# Mutating a minibinder against a Burkholderiales adenylyltransferase/cytidyltransferase

The target is an adenylyltransferase/cytidyltransferase family protein from Burkholderiales, possibly a single domain of it.

Target sequence: MKLSDWSRLGLAELRPIGYTSGVFDFFHLGHAHYLSVCKSYCTTLVVGVDVDELVTARKGTGKPVDSFPVRVESVCRHGAADFVIEMSLSNDEILQKLRPEIYFIPDNRSLSVERLDLLRHLSIELVVVPYTHGISSTLLTGVGRLP

Starting binder: SKAREEAIKFLEQKAENLYKEMEKLDKLYFAVHDNAEEFSKEELKEMRDYFLKTIKEISEEEWIALRALRKLKS

Co-folded model of the target and the binder:
Amino acid sequence: MKLSDWSRLGLAELRPIGYTSGVFDFFHLGHAHYLSVCKSYCTTLVVGVDVDELVTARKGTGKPVDSFPVRVESVCRHGAADFVIEMSLSNDEILQKLRPEIYFIPDNRSLSVERLDLLRHLSIELVVVPYTHGISSTLLTGVGRLP
Amino acid sequence: SKAREEAIKFLEQKAENLYKEMEKLDKLYFAVHDNAEEFSKEELKEMRDYFLKTIKEISEEEWIALRALRKLKS
């Protein structure tokens, strides 16, 4: 979704709009359940997918396992995301421009005071979704999956 | 009401069962990938296509049930 098209998301029939972002590398059960829970809260779910460079900077050489187009395809094939966007903007910039009713994060993440203040200022509800740690993409690519 | 309570219990059980089905699928998917050298490239593609199709079908039922639950419990 291009940034210039975001103003068209102001239609009342699209609301409530939910937003979440992530890597979605090596798509698995945890990603699927997370997106399903998000979708259950909203009419329109917007999902941001991190670009390869951002993932490599945070997780190191060899990550992501799946390229950006593959990760986007996996999110699209799940079906919960009504729109998928490339994370060329920060989450704060997206929250400001998109103005969703709901922002979703997994329960293994905390937010800065600055982001919490932004959510309050924009009247965006924060929903924390339980995350199942045994199904992360990092665990799927590790050798320690033995019983 | 009794009917509302019965609907909520049915949907809670449905959502739990769908999650358990996804867990079983996930365990199979991990086992295949942890032992990928035992499979041809074509077999791995078939397992990935099966996983993605099946997880989509279960996930759609899951979010529909969760949404109905949320509305009934409002």

Every structure and effect described here is computed, and none comes from a measurement.

1. Which way does L66I shift affinity? L66, on the binder's second helix, rests against target V37. Prediction: neither way; affinity is likely unchanged. Isoleucine touches target S40 and L139 instead, while binder K56 gains contact with target R77 and binder W63 loses target S40. The exchanges seem to even out, and the starting design remains the running best.

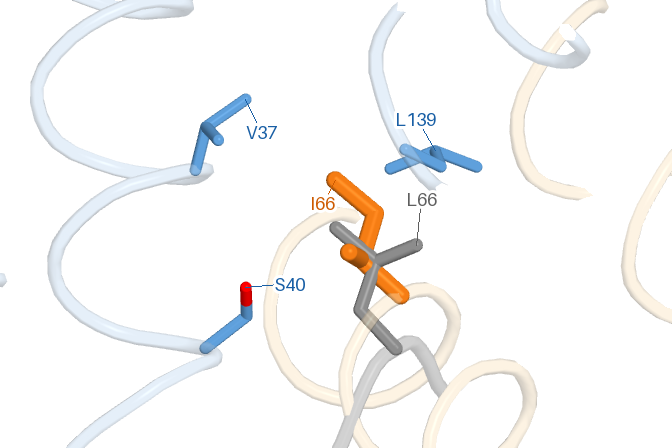
L66I with target V37, S40 and L139; in the close-ups, the old side chain is gray, the new one orange and the target's residues blue. Only one of the repeated predictions is pictured each time, with dashes for its possible hydrogen bonds; the text goes by what most predictions agree on, which may be fewer bonds.

2. How does F51Y affect recognition of the target? F51, on the second helix, leans on target H28. Prediction: recognition improves. Tyrosine keeps the aromatic ring and adds a hydroxyl, which may suit the polar backbone of the nearby target loop. It only grazes target F27, H28 and L29, however, so these contacts do not clearly explain the gain. F51Y joins the running best.

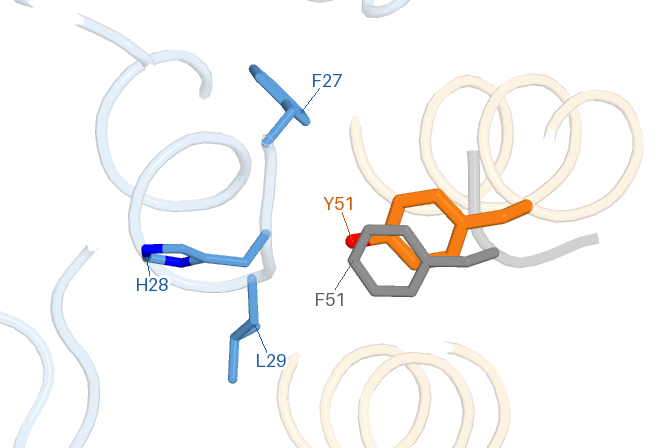
F51Y with target F27, H28 and L29.

3. What affinity change is expected for R48Q? R48, on the second helix, forms a salt bridge with target E73 and a hydrogen bond with target S74, while lying near the like-charged target R77. Prediction: a decrease. Glutamine makes no lasting contact with the target. It is shorter and uncharged, and losing those polar partners apparently costs more than any relief from repulsion. R48 stays.

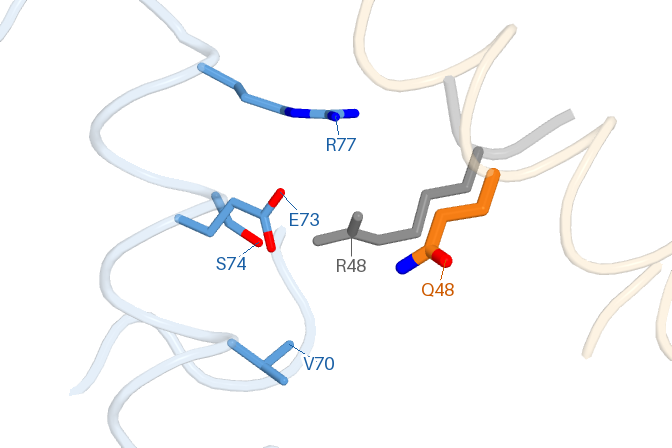
R48Q with target V70, E73, S74 and R77.

4. In which direction does F30V move affinity? F30, on the first helix, lies against target F26 and H28. Prediction: downward; affinity likely drops. Valine touches target L139 instead, and binder D26 also loses contact with target H28. A small branched side chain probably cannot span two target rings as phenylalanine does. The running best keeps F30.

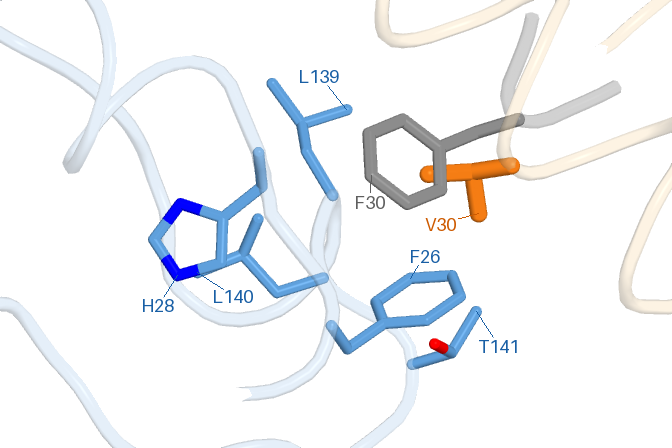
F30V with target F26, H28, L139, L140 and T141.

5. What does K73R do to recognition? K73, near the end of the binder's second helix, has no persistent partner on the target. Prediction: recognition looks essentially the same. Arginine finds no partner in this variant either, and it preserves the positive charge, so the target probably sees little difference. The running best is unchanged.

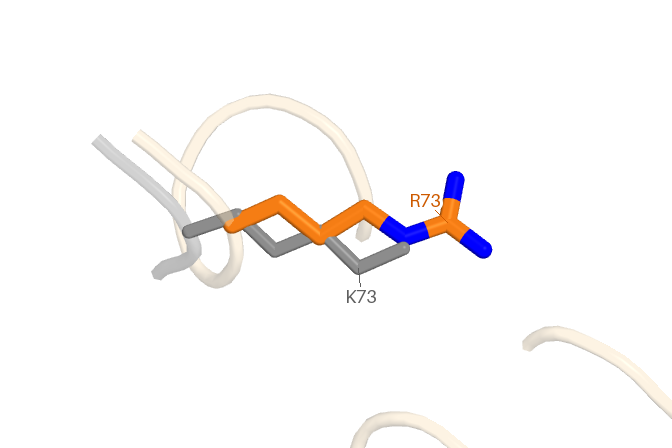
K73R, with no target residue near enough to be drawn.

6. What is the expected effect of M22S on affinity? M22, on the first helix, sits against target L29. Prediction: a large decrease. Serine still touches L29, but the binder settles in a different position. Binder R48 and I55 pick up target F26 and F27, respectively, while binder D26 loses target H28 and the hydrogen bonds from binder R48 to target S74 and binder E62 to target S36 disappear. Methionine's nonpolar bulk may help seat the whole binder, so it stays.

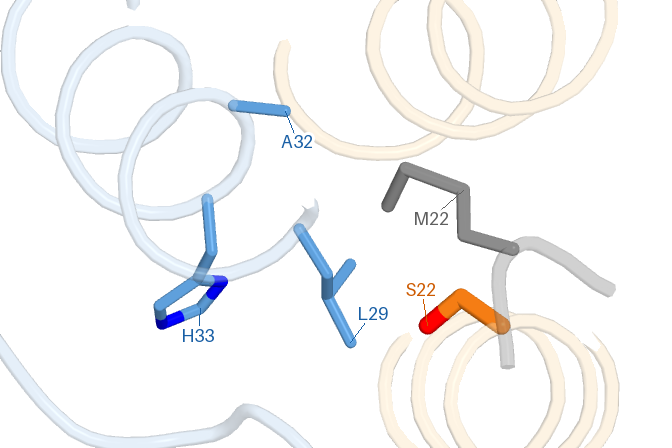
M22S with target L29, A32 and H33.

7. Does W63Y push affinity up, down or neither? W63, on the second helix, covers target S36, K39, S40, H78, G79 and A80. Prediction: down; affinity likely falls. Tyrosine retains only S36 and K39. Its single ring seems too small to bridge from that target helix to the H78–A80 stretch, as tryptophan's fused rings do. W63 is retained.

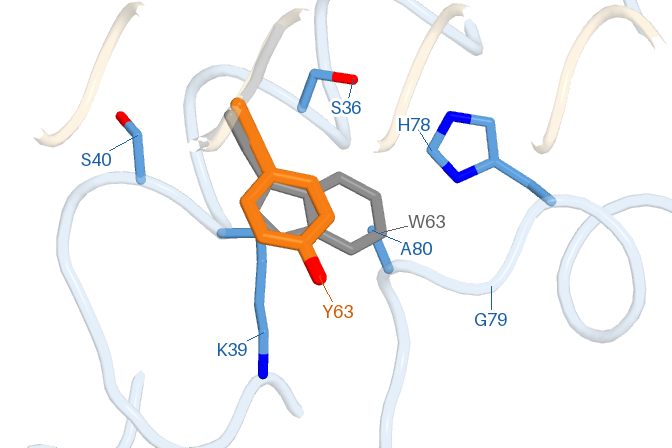
W63Y with target S36, K39, S40, H78, G79 and A80.

8. How well does the binder recognise the target with S59G? The side chain of S59, on the second helix, nestles against target H78 and hydrogen-bonds to it, while its backbone bonds to target S36. Prediction: recognition suffers greatly. The backbone bond survives, but the H78 contacts vanish and the binder moves on the target. The loss of the hydroxyl is a likely cause, and glycine's flexibility may also loosen the helix. S59 stays.

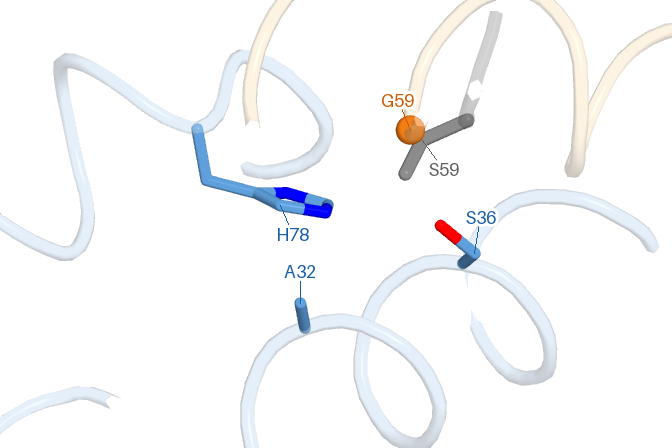
S59G with target A32, S36 and H78.

9. What affinity change should we expect from K53D together with K73R? Both lysines are on the binder's second helix, and neither holds on to the target. Prediction: an increase. D53 forms a salt bridge with target R77, while R73 remains unpartnered. Binder Y19 also gains target I135, and binder K27 and F30 gain target V143. Since K73R alone made little difference, the charge reversal near R77 is the likelier cause, although it is not tried by itself. Both mutations enter the running best.

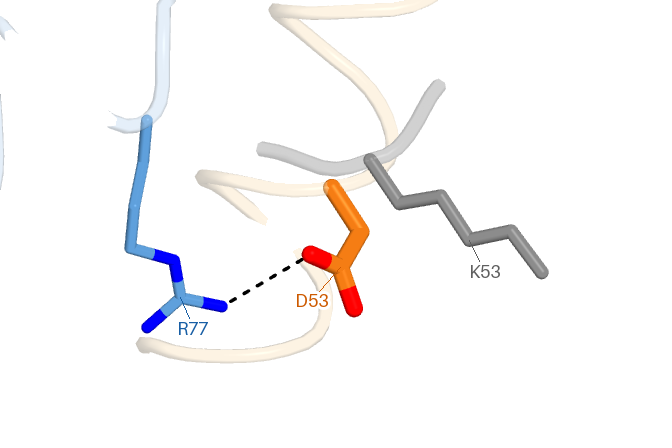
K53D with target R77.

10. Which way does Y29R move affinity? Y29, on the binder's first helix, rests on target F26. Prediction: upward; affinity likely rises. Arginine keeps that contact and adds a hydrogen bond to the backbone of target F27, so its long chain and polar tip both appear useful. Elsewhere, binder L52 gains target S74 and binder K56 gains target R77, while first-helix contacts with target H133 and V143 drop away. Y29R is carried forward.

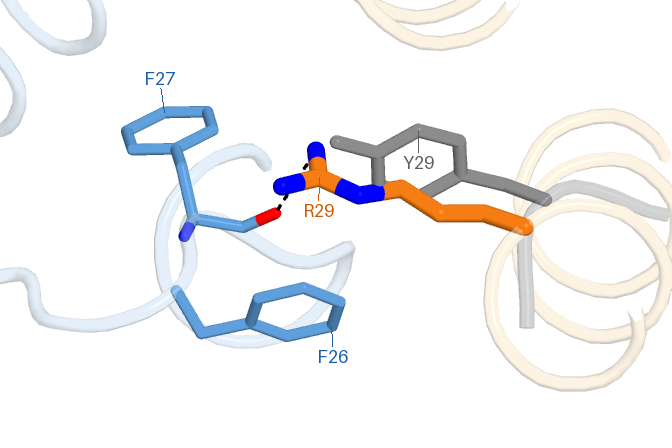
Y29R with target F26 and F27.

11. What effect does L52I have on recognition? L52, on the second helix, fits against target S74 and R77. Prediction: recognition suffers. Isoleucine holds R77 but loses S74. The two side chains are equally large and similarly nonpolar, so shape is the probable issue, with isoleucine branching closer to the backbone. The running best keeps L52.

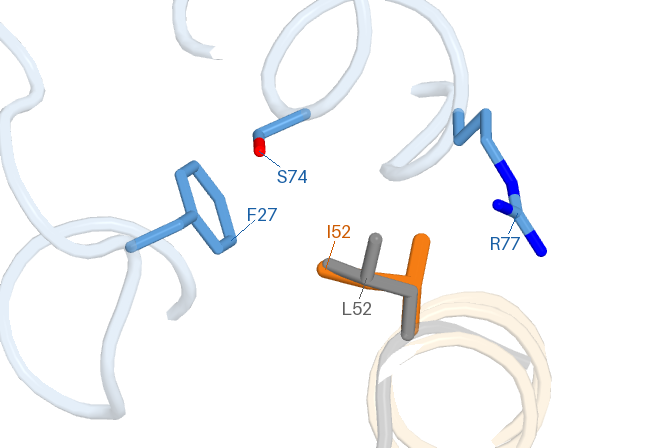
L52I with target F27, S74 and R77.

12. What change in affinity is expected with R67K? R67, on the second helix, hydrogen-bonds to the backbone of target K39 and C42, touches target S40 and sits near K39's positive charge. Prediction: none to speak of. Lysine gives up the bond to K39 but keeps the S40 contact and the bond to C42. A long hydrogen-bond donor of either kind seems adequate. R67 is left in place.

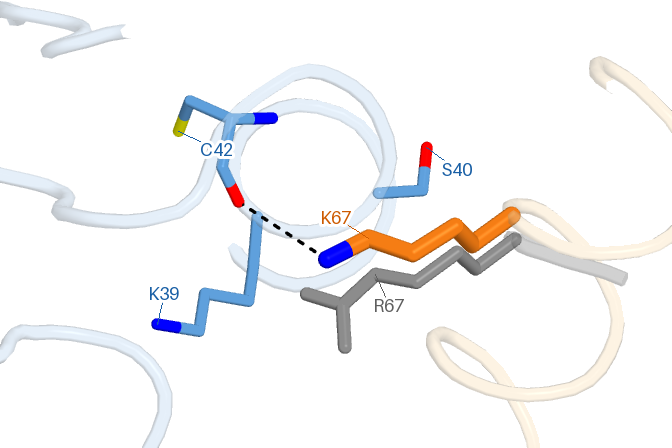
R67K with target K39, S40 and C42.

13. In which direction does R29I shift affinity? Binder R29 lies along target F26 and bonds to the backbone of target F27. Prediction: downward; affinity likely drops. Isoleucine no longer engages the target, and a new contact between binder L52 and target F27 does not appear to compensate. Both tyrosine and arginine reach F26, which suggests that this position needs length, with arginine's hydrogen bond a further benefit. R29 stays.

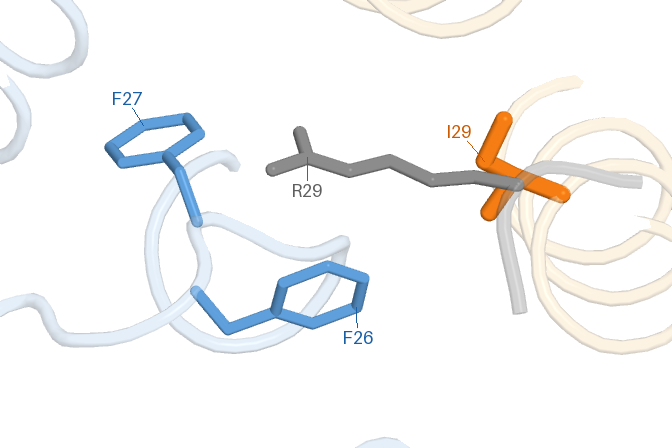
R29I with target F26 and F27.

14. How does recognition respond to R48Y combined with K56R? On the second helix, R48 pairs with target E73 and S74, close to target R77, while K56 lies against target R77 and H78. Prediction: recognition looks essentially the same. Y48 loses the salt bridge but keeps a hydrogen bond to S74, R56 touches only H78, and binder Y19 regains target H133. Tyrosine's reach to S74 may be what glutamine lacked, though the two mutations could also offset each other. Neither is kept.

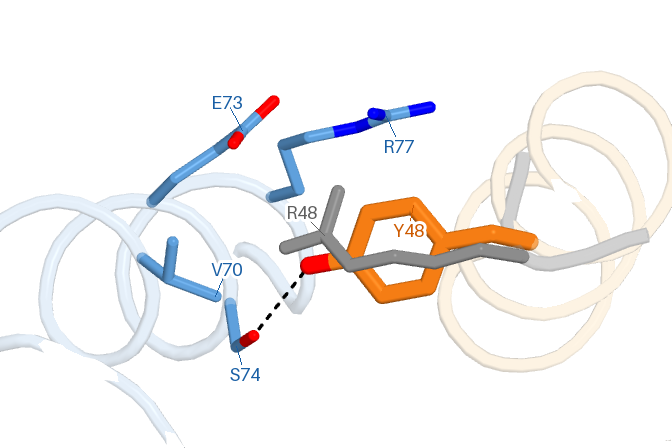
R48Y with target V70, E73, S74 and R77.

15. What is the expected affinity change for L52D? Binder L52 touches target S74 and R77. Prediction: a large decrease. Aspartate forms a salt bridge with R77 but, like isoleucine, loses S74. Binder R48 also loses its bonds to target E73 and S74, and binder R29 loses target F26, although binder W63 regains target S40. The site probably needs leucine's nonpolar shape, and a charge here may be costly to bury even with a partner at hand. L52 remains.

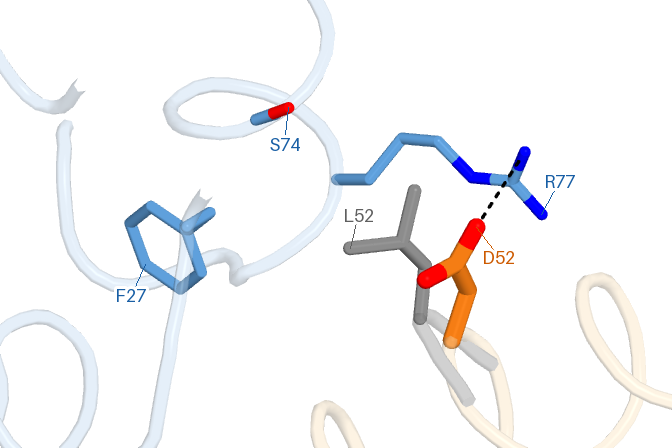
L52D with target F27, S74 and R77.

16. Does F30H raise affinity, lower it or leave it alone? Binder F30 spans target F26 and H28. Prediction: affinity likely goes down. Histidine keeps F26 but loses H28. Aromatic character alone seems insufficient, perhaps because this ring is smaller and more polar than phenylalanine's. The running best stands.

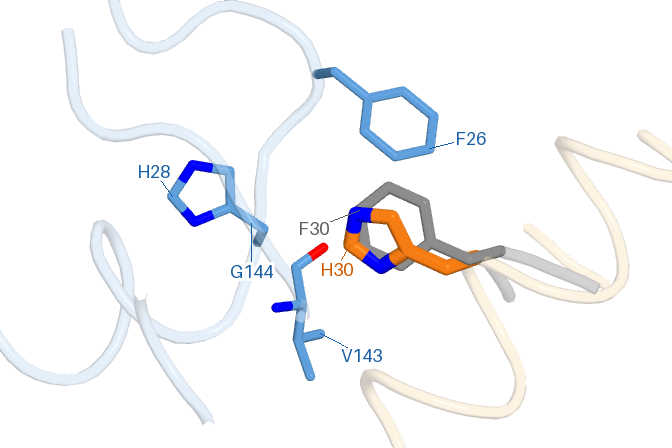
F30H with target F26, H28, V143 and G144.

17. What does R70L mean for recognition? R70, late in the second helix, hydrogen-bonds to target S40, through both backbone and side chain, and to target Y41, which it also leans on. Prediction: recognition is about the same. Leucine makes no hydrogen bonds but lies against both residues. Nonpolar contact may substitute for bonds that water could otherwise supply. The running best keeps R70.

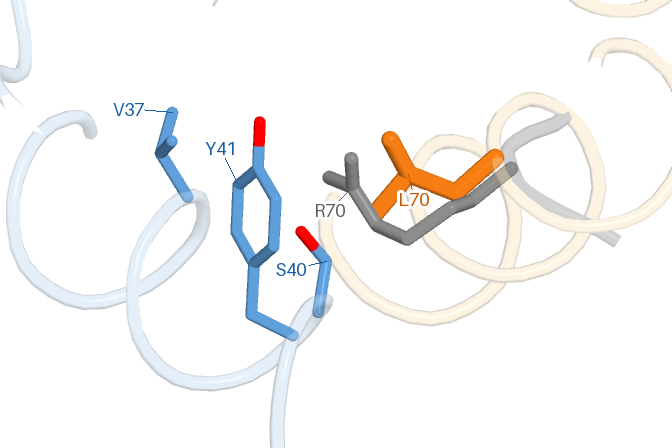
R70L with target V37, S40 and Y41.

18. What affinity change is expected when E16D and I55F come together? E16, on the first helix, just brushes target S136, and I55, on the second, lightly touches target F27 and A32. Prediction: a large decrease. D16 is out of contact, F55 presses on target H28, and binder Y51 loses a hydrogen bond that it makes to the backbone of target L29 in the running best. Crowding by the new ring is plausible, but neither mutation is tried alone, so the cause is unresolved. Both are dropped.

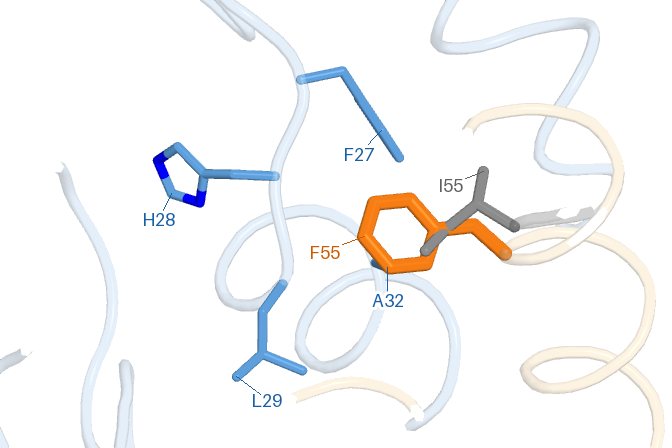
I55F with target F27, H28, L29 and A32.

19. Which way does F30I shift affinity? Binder F30 sits against the rings of target F26 and H28. Prediction: downward; affinity likely falls. Isoleucine leaves both for target L140, and binder Y19 picks up target H133. Together with the valine and histidine variants, this suggests that the position needs a ring that is both broad and nonpolar. F30 stays.

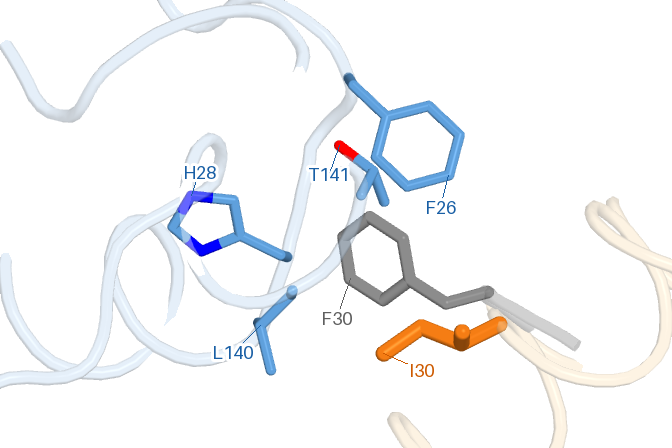
F30I with target F26, H28, L140 and T141.

The overall best is variant 10, which carries Y29R, F51Y, K53D and K73R. Its interface is modelled with confidence, and it is predicted to bind far better than the starting design.

Final binder: SKAREEAIKFLEQKAENLYKEMEKLDKLRFAVHDNAEEFSKEELKEMRDYYLDTIKEISEEEWIALRALRKLRS

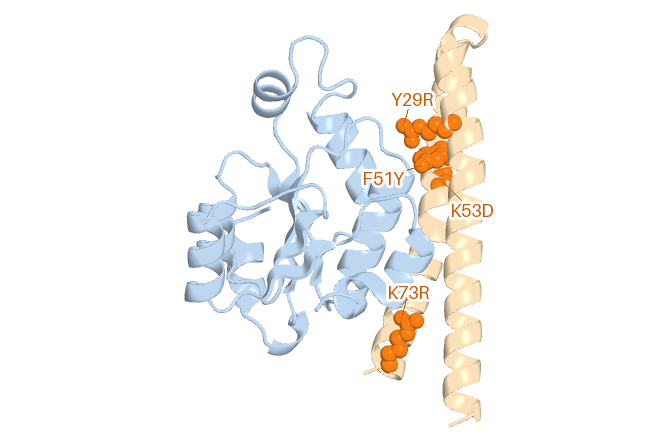
The final complex, with the target pale blue, the binder pale orange and the side chains that differ from the start shown as orange spheres.

So what does this target want from a binder? Around target F26–L29, the predictions favor phenylalanine at binder position 30, arginine at 29 to reach the backbone, tyrosine at 51 and the nonpolar bulk of methionine at 22. Between target S36–K39 and H78–A80, they favor a broad tryptophan at binder position 63, with serine at 59 to hydrogen-bond to target H78.

Along target E73–R77, the predictions favor leucine at binder position 52, a long side chain at 48 that can hydrogen-bond to target S74 and, probably, aspartate at 53 to pair with target R77. Binder positions 66, 67, 70 and 73 tolerate the substitutions tried, even though all four touch the target in the final model, R73 by reaching target L140.

The predictions argue against shrinking binder residues 22, 30, 48, 59 or 63, placing isoleucine at 29, 30 or 52, and combining E16D with I55F. They also argue against adding an acid simply because target R77 is near: aspartate forms that salt bridge from either 52 or 53, but at 52 it replaces a well-fitted leucine and predicted affinity falls sharply.